# Tuning a nanobody against the corrinoid protein DSY3155

The starting design was a nanobody set against a mostly helical face of its target, the B12-binding domain of the corrinoid protein DSY3155 from Desulfitobacterium hafniense. Every structure and binding effect described here was computed, and none was measured.

Target sequence: KGKIVLGTVEGDIHDIGKNITGAMFTAAGYKVIDLGTDIKAEGFVAKAQEVGADIIGASALLTTTMIKQKELIEYLKEKNLRDSYKVLVGGGPTSQVWADEIGADGWAETADDAVELANKILGK

Starting nanobody: QLQLVESGGGLVQAGGSMRLSCAASRNLDRDSVGWHRQAPGKQRELVAKILGSSTYYADSVKGRFTISRDNTKNTVYLQMNSLKVEDTAVYYCAAFVFDEIEYYWGQGTQVTVSS

Co-folded model of the target and the binder:
């Protein structure tokens, strides 16, 4: 159904919501490659390239780490890879406005929203 | 705190051109800066936006309007060509500052396009 690389951004160790989201993706038929927490932009992208991911999912639970989601998107642009992956963002302090402004492909408030969003973005 | 000051508005004949300027009180090179407009009786709408080298234009202005930035002057420009009466509006400069997760708005400048 699709491959998702999922992780919590650099400097952030929160994983409860990410783990629930990963479980929901797995239950929906996605293959989830969970990187854990404190993942640099390079780590998200290297794994996404290695496995041929469709989606990169980046979680941030602190207002001070949200900027790492923007850095991930900037890194993809720098490497001419932005169009190769759909980028979904989530986590407590994030919002649709934030996702739109950083140039993400979508924002998920809840694990259920994340699955619906992935289905929609990938045409499933 | 950030201040945004628009200039360059005024009266112009249809088919004419006008350039709006938005001077920022500090560097916004890494932030999202755009122009919004509000015509009488209508909702405010995004017209153009720039972030880094990426630009966005509303369909109604594509091909006629160009957003650009001069980082040495902390200024963002909106070049408006082939102006139409329906472009008449108050034009607002807006910046989204990522480090603060906040929008900042200028006071607006009137653009009036006469037939």
């Amino acid at each position: 159904k699709g491959k998702i690389v999922l992780g919590t951004v650099e400097g952030d160790i929160h994983d409860i919501g990410k783990n629930i989201t990963g479980a929901m993706f797995t239950a929906a038929g996605y293959k989830v490659i969970d990187l854990g927490t404190d993942i640099k932009a390079e780590g998200f992208v290297a794994k996404a390239q290695e496995v041929g991911a469709d989606i990169i999912g980046a979680s941030a639970l602190l207002t001070t780490t949200m900027i790492k989601q923007k850095e991930l998107i900037e890194y993809l642009k720098e490497k001419n890879l932005r169009d190769s992956y759909k980028v979904l963002v989530g986590g407590g302090p994030t919002s649709q406005v934030w996702a739109d402004e950083i140039g993400a492909d979508g924002w998920a408030e809840t694990a259920d929203d994340a699955v619906e969003l992935a289905n929609k973005i990938l045409g499933k | 705190q950030l201040q945004l000051v628009e200039s360059g508005g005024g009266l112009v004949q249809a088919g004419g051109s006008m350039r709006l300027s938005c001077a920022a009180s500090r560097n916004l090179d890494r932030d999202s800066v755009g122009w919004h407009r509000q015509a009488p009786g209508k909702q405010r709408e995004l017209v153009a936006k720039i972030l880094g080298s990426s630009t966005y234009y509303a369909d109604s202005v594509k091909g006629r309007f160009t957003i650009s930035r001069d980082n040495t002057k902390n200024t963002v420009y909106l070049q408006m060509n082939s102006l139409k009466v329906e472009d008449t509006a108050v034009y607002y400069c807006a910046a989204f500052v990522f480090d603060e997760i906040e929008y900042y708005w200028g006071q607006g400048t009137q653009v009036t396009v006469s037939s």

Numbering runs sequentially along each chain and follows no antibody scheme. Three nanobody side chains converged on target E101: S32 in CDR1 and Y103 in CDR3 formed hydrogen bonds, and K49 in CDR2 formed a salt bridge. The CDR3 residues F96, F98 and I101 gathered around target W98, while R30 in CDR1 made a backbone hydrogen bond to target K70.

Each mutant was built from the best design so far, called the parent, and compared with it.

## 1. S54T

S54T, in CDR2, left predicted binding about the same. Serine had only grazed target K77, whereas threonine hydrogen-bonded to it, and nanobody K49 gained a bond to the backbone of target D100. Exposed hydrogen bonds compete with water, which may explain the lack of benefit. The parent was kept.

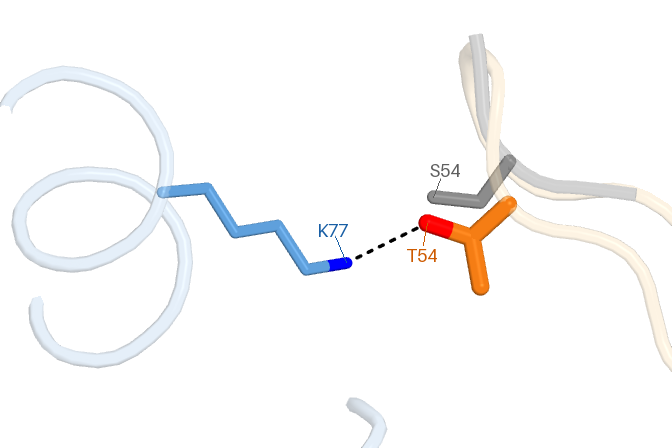
S54T near target K77, with the old side chain in gray, the new one in orange and the target residue in blue. Dashes in these pictures mark polar contacts in a single prediction; the text counts only contacts that most of the models share.

## 2. S54E

S54E came out behind in the prediction. The glutamate lay against target K77 and formed a salt bridge with it, while nanobody F96 and Y103 gained packing on target V97 and E101, respectively. These gains did not explain the setback, though stripping water from a charge can cost more than a salt bridge repays.

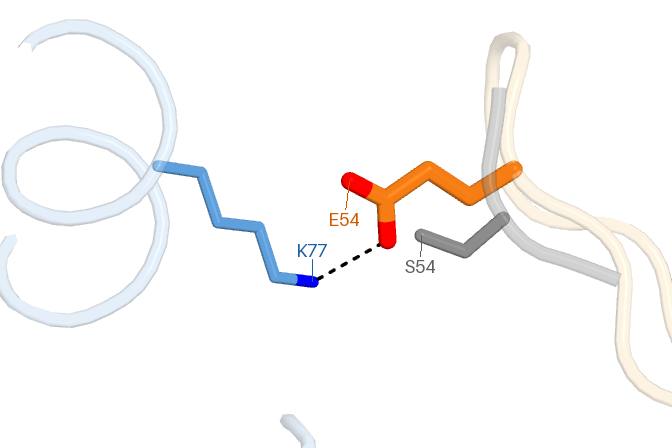
S54E beside target K77.

## 3. F96H+F98D

F96H+F98D was predicted to weaken binding greatly. Both CDR3 phenylalanines had rested on target W98 and E101, with F98 also reaching target K70 and I102. The mutant could not be placed reliably. Polar replacements probably spoiled this packing, and the aspartate may have been repelled by target E101, but neither mutation was tested alone.

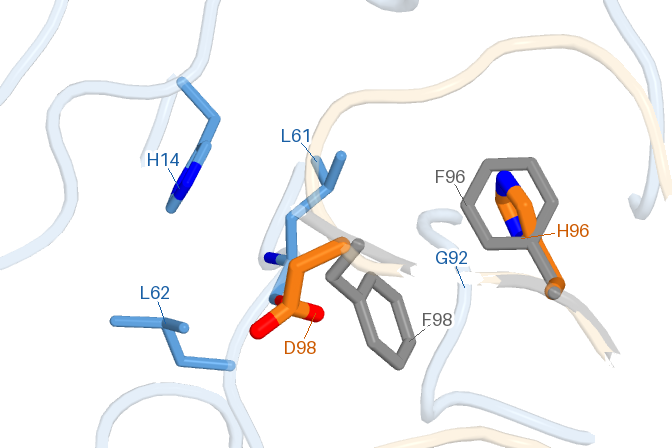
F96H+F98D, with the parent overlaid on the mutant's pose, near target H14, L61, L62 and G92.

## 4. S32I+S54Q+F96K

The predicted effect of S32I+S54Q+F96K was strongly negative, and no dependable binding geometry emerged. Isoleucine lacked the hydroxyl that S32 had offered target E101, lysine put a charge where F96 had covered target W98, and glutamine replaced a serine that hardly met target K77. The first two changes seemed the likelier causes, although their effects could not be separated.

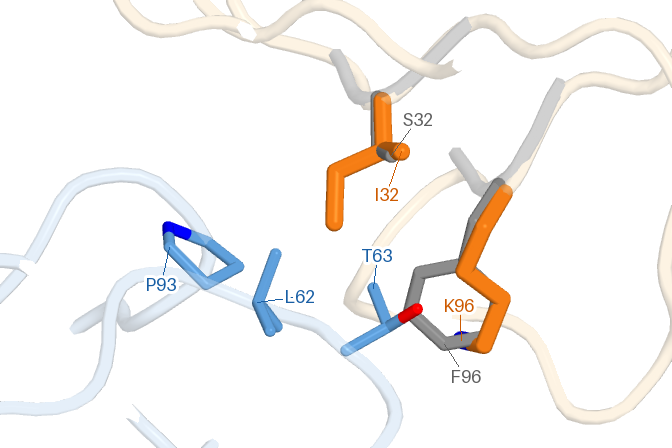
S32I and F96K, with the parent overlaid on the mutant's pose, near target L62, T63 and P93.

## 5. S54T+Y103N

S54T+Y103N fell far behind in the prediction, with its position on the target uncertain. Because S54T alone had been neutral, suspicion fell on Y103N. Asparagine can form hydrogen bonds, but it was probably too short to reach target E101 as the tyrosine had.

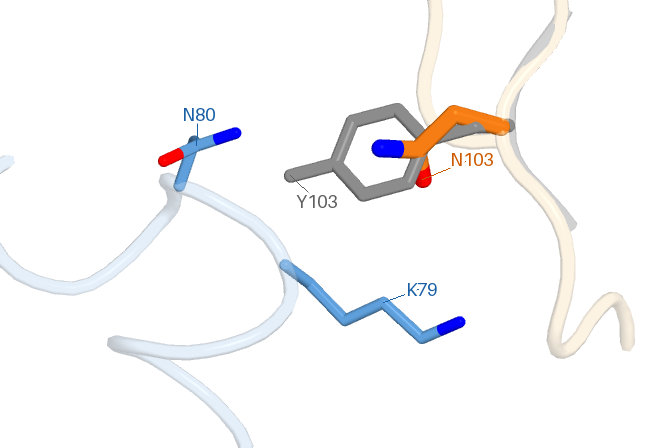
Y103N, with the parent overlaid on the mutant's pose, near target K79 and N80.

## 6. K49H+D99L

K49H+D99L sharply weakened predicted binding and left no trustworthy pose. K49 had formed a salt bridge with target E101, while D99 in CDR3 had merely brushed target I67. Histidine is shorter than lysine and mostly uncharged, so losing the bridge was a plausible cause, though D99L may have contributed.

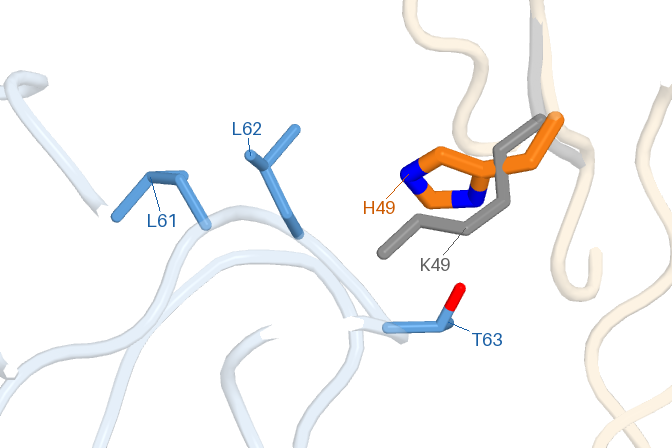
K49H, with the parent overlaid on the mutant's pose, near target L61, L62 and T63.

## 7. Y103R

For Y103R, the predicted effect was negative. The hydrogen bond to target E101 became a salt bridge, and nanobody K49, L51 and F96 picked up contacts with target D100, I102 and V97, respectively. The contacts gave no clear reason for the decline. Perhaps a rigid ring suited this spot better than a flexible, charged chain.

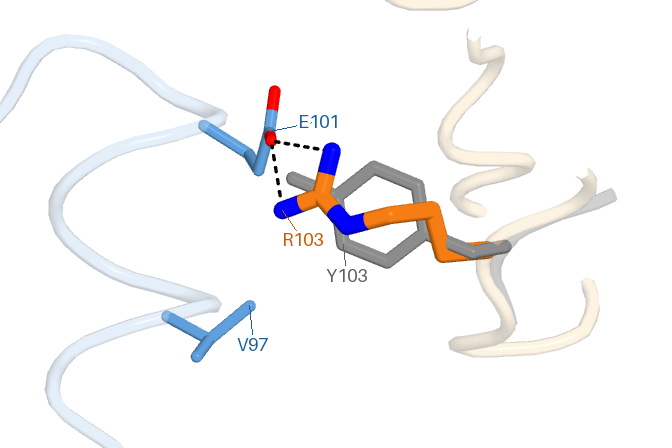
Y103R beside target V97 and E101.

## 8. G52Y+S54T+Y56H

G52Y+S54T+Y56H, all in CDR2, came out slightly ahead in the prediction and became the parent. Where glycine had made no lasting contact, Y52 hydrogen-bonded to target K70 and leaned on target E74. T54 again bonded to target K77, and position 56 had no steady contact before or after. The tyrosine's reach along the helix offered a possible explanation, but the gain belonged to the mutations as a set.

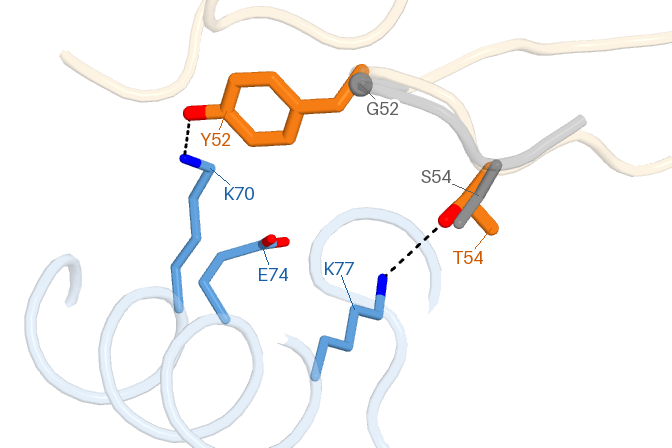
G52Y and S54T beside target K70, E74 and K77.

## 9. L51Y

L51Y was predicted to weaken binding severely. This CDR2 leucine had only skimmed target E101, yet with tyrosine the complex could not be modelled with confidence. A lightly touching residue may still have little room to grow, and the ring may have crowded the interface or distorted the loop.

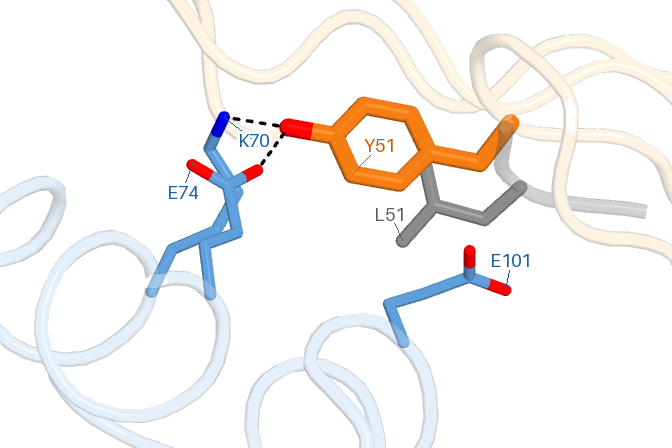
L51Y near target K70, E74 and E101.

## 10. I101V

I101V finished behind the parent in the prediction. In this parent, the isoleucine had touched target T63, M66 and W98. Valine, one carbon smaller, kept the latter two but lost T63, and nanobody T54 lost its bond to target K77. The extra reach of isoleucine appeared useful on this largely nonpolar patch.

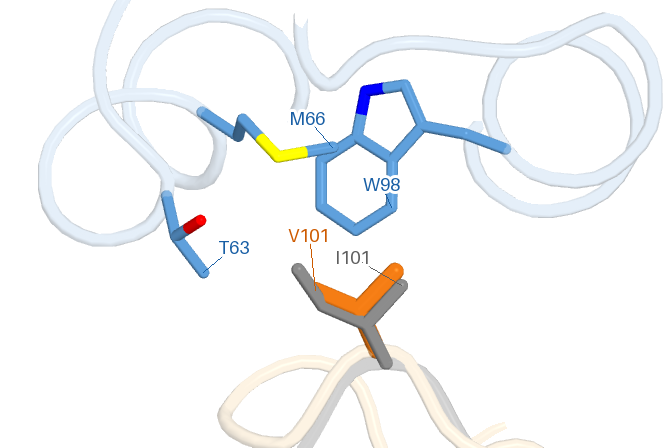
I101V beside target T63, M66 and W98.

## 11. I101H+Y103L

I101H+Y103L had a large negative predicted effect, and its placement was unreliable. Histidine brought polarity to the patch around target M66 and W98. Leucine removed the ring that had lain against target V97 and the hydroxyl that had bonded to target E101. Either change could have contributed.

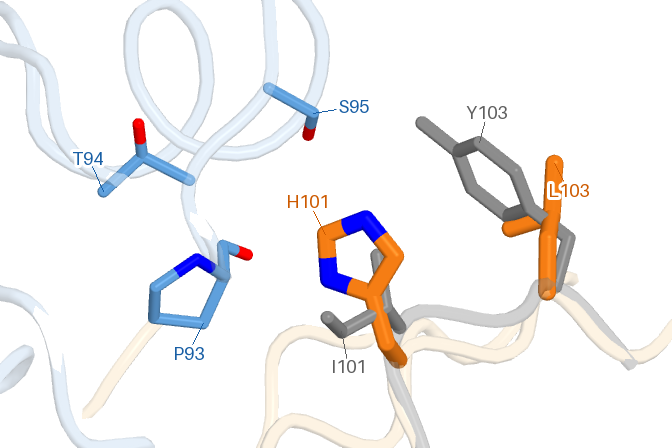
I101H+Y103L, with the parent overlaid on the mutant's pose, near target P93, T94 and S95.

## 12. R30Q

R30Q was predicted to strengthen binding slightly and was carried forward. In the parent, R30 had retained only a glancing contact with target K70, and Q30 restored the backbone hydrogen bond. Removing a positive charge near that lysine may have let CDR1 settle closer.

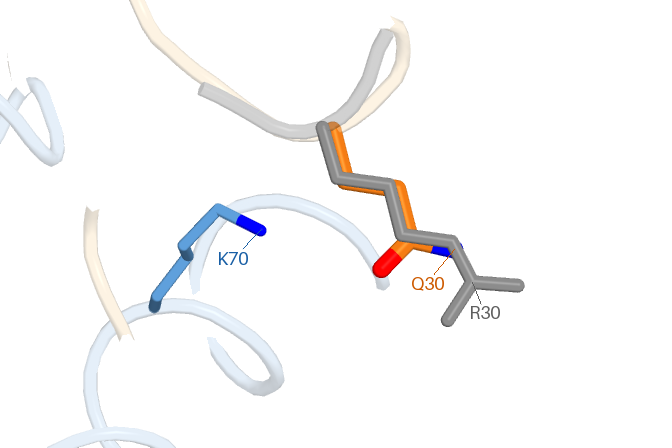
R30Q beside target K70.

## 13. Q30R+Y52F+T54S

With Q30R+Y52F+T54S, the design dropped far behind in the prediction and had no convincing pose. Q30 and Y52 had hydrogen-bonded to target K70, and T54 to target K77. Two mutations reversed earlier changes of little individual effect, while Y52F removed the tyrosine hydroxyl. That hydroxyl may have mattered, or the losses may have compounded.

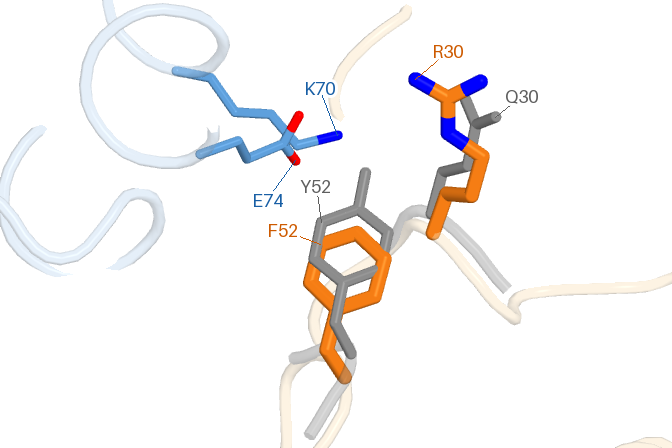
Q30R and Y52F near target K70 and E74.

## 14. Y103L

On its own, Y103L weakened predicted binding. Tyrosine had packed against target V97 and E101 and hydrogen-bonded to the latter, whereas leucine held no stable contact. Nanobody K49 also lost its salt bridge to target E101, suggesting that the contacts around this glutamate supported one another.

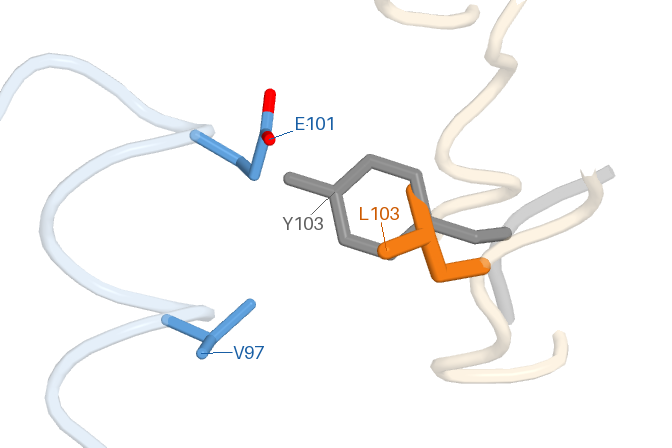
Y103L near target V97 and E101.

## 15. Y52W

The predicted effect of Y52W was strongly negative, leaving the binding geometry in doubt. Tyrosine had bonded to target K70 while resting on target E74. Tryptophan is bulkier and has no hydroxyl to accept a hydrogen bond from lysine, so both shape and chemistry may have counted against it.

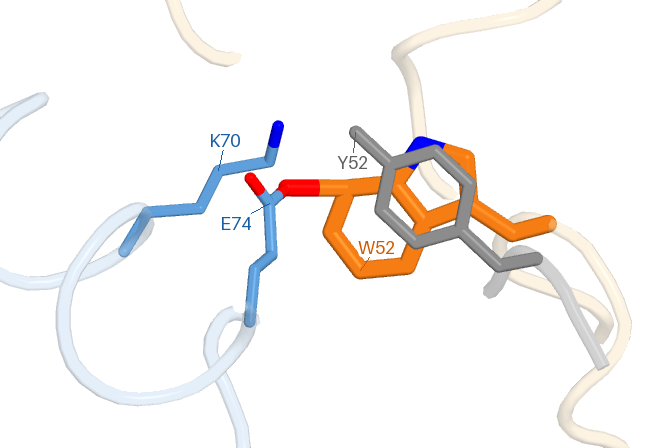
Y52W near target K70 and E74.

## 16. Q30D

Q30D came out ahead in the prediction and became the parent. The backbone hydrogen bond to target K70 persisted, and no salt bridge appeared. Longer-range attraction to that lysine would fit the whole series at this position, which improved from positive arginine through neutral glutamine to negative aspartate.

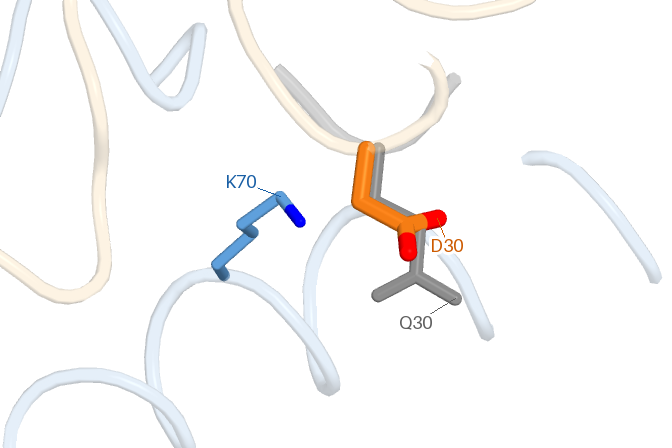
Q30D beside target K70.

## 17. L28I+D31E

L28I+D31E was predicted to strengthen binding, and both mutations were kept. Neither CDR1 position had a steady contact with the target before or after, so contacts did not explain the gain. A subtle change in loop shape was one possibility.

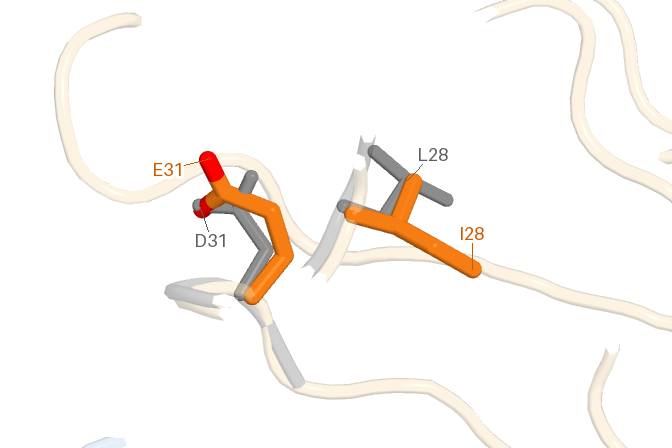
L28I+D31E, with no target residue close enough to be drawn.

## The final design and what this target wants

The best design carried L28I+R30D+D31E+G52Y+S54T+Y56H. It came out far ahead of the start in the prediction, with a confidently modelled interface.

Final nanobody: QLQLVESGGGLVQAGGSMRLSCAASRNIDDESVGWHRQAPGKQRELVAKILYSTTHYADSVKGRFTISRDNTKNTVYLQMNSLKVEDTAVYYCAAFVFDEIEYYWGQGTQVTVSS

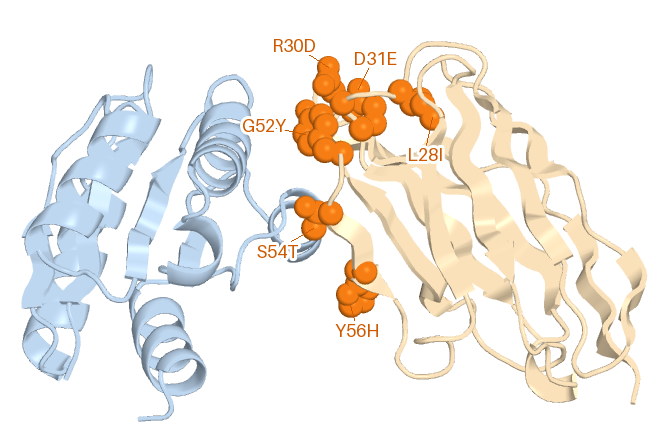
The whole final complex, with the target in pale blue, the nanobody in pale orange and the side chains that differ from the start as orange spheres.

The predictions favored a polar network around target E101, built from a small hydroxyl residue at nanobody position 32, lysine at 49 and tyrosine at 103. Beside it they favored nonpolar packing, with phenylalanines at 96 and 98 against target W98 and isoleucine at 101 against target M66. Every mutant that altered this core fell behind, although several positions were changed only in combination.

Predicted gains came from around the core: aspartate at nanobody position 30 near target K70, the CDR2 set that placed Y52 against target K70 and E74 and T54 against target K77, and the conservative CDR1 pair I28 and E31.

The predictions argued against polar residues in the nonpolar CDR3 cluster, a shorter side chain at nanobody position 101, replacing Y103, and more bulk than leucine at 51 or tyrosine at 52. They also cautioned against adding a charge just to form a salt bridge, since the bridges introduced at 54 and 103 both came with weaker predicted binding.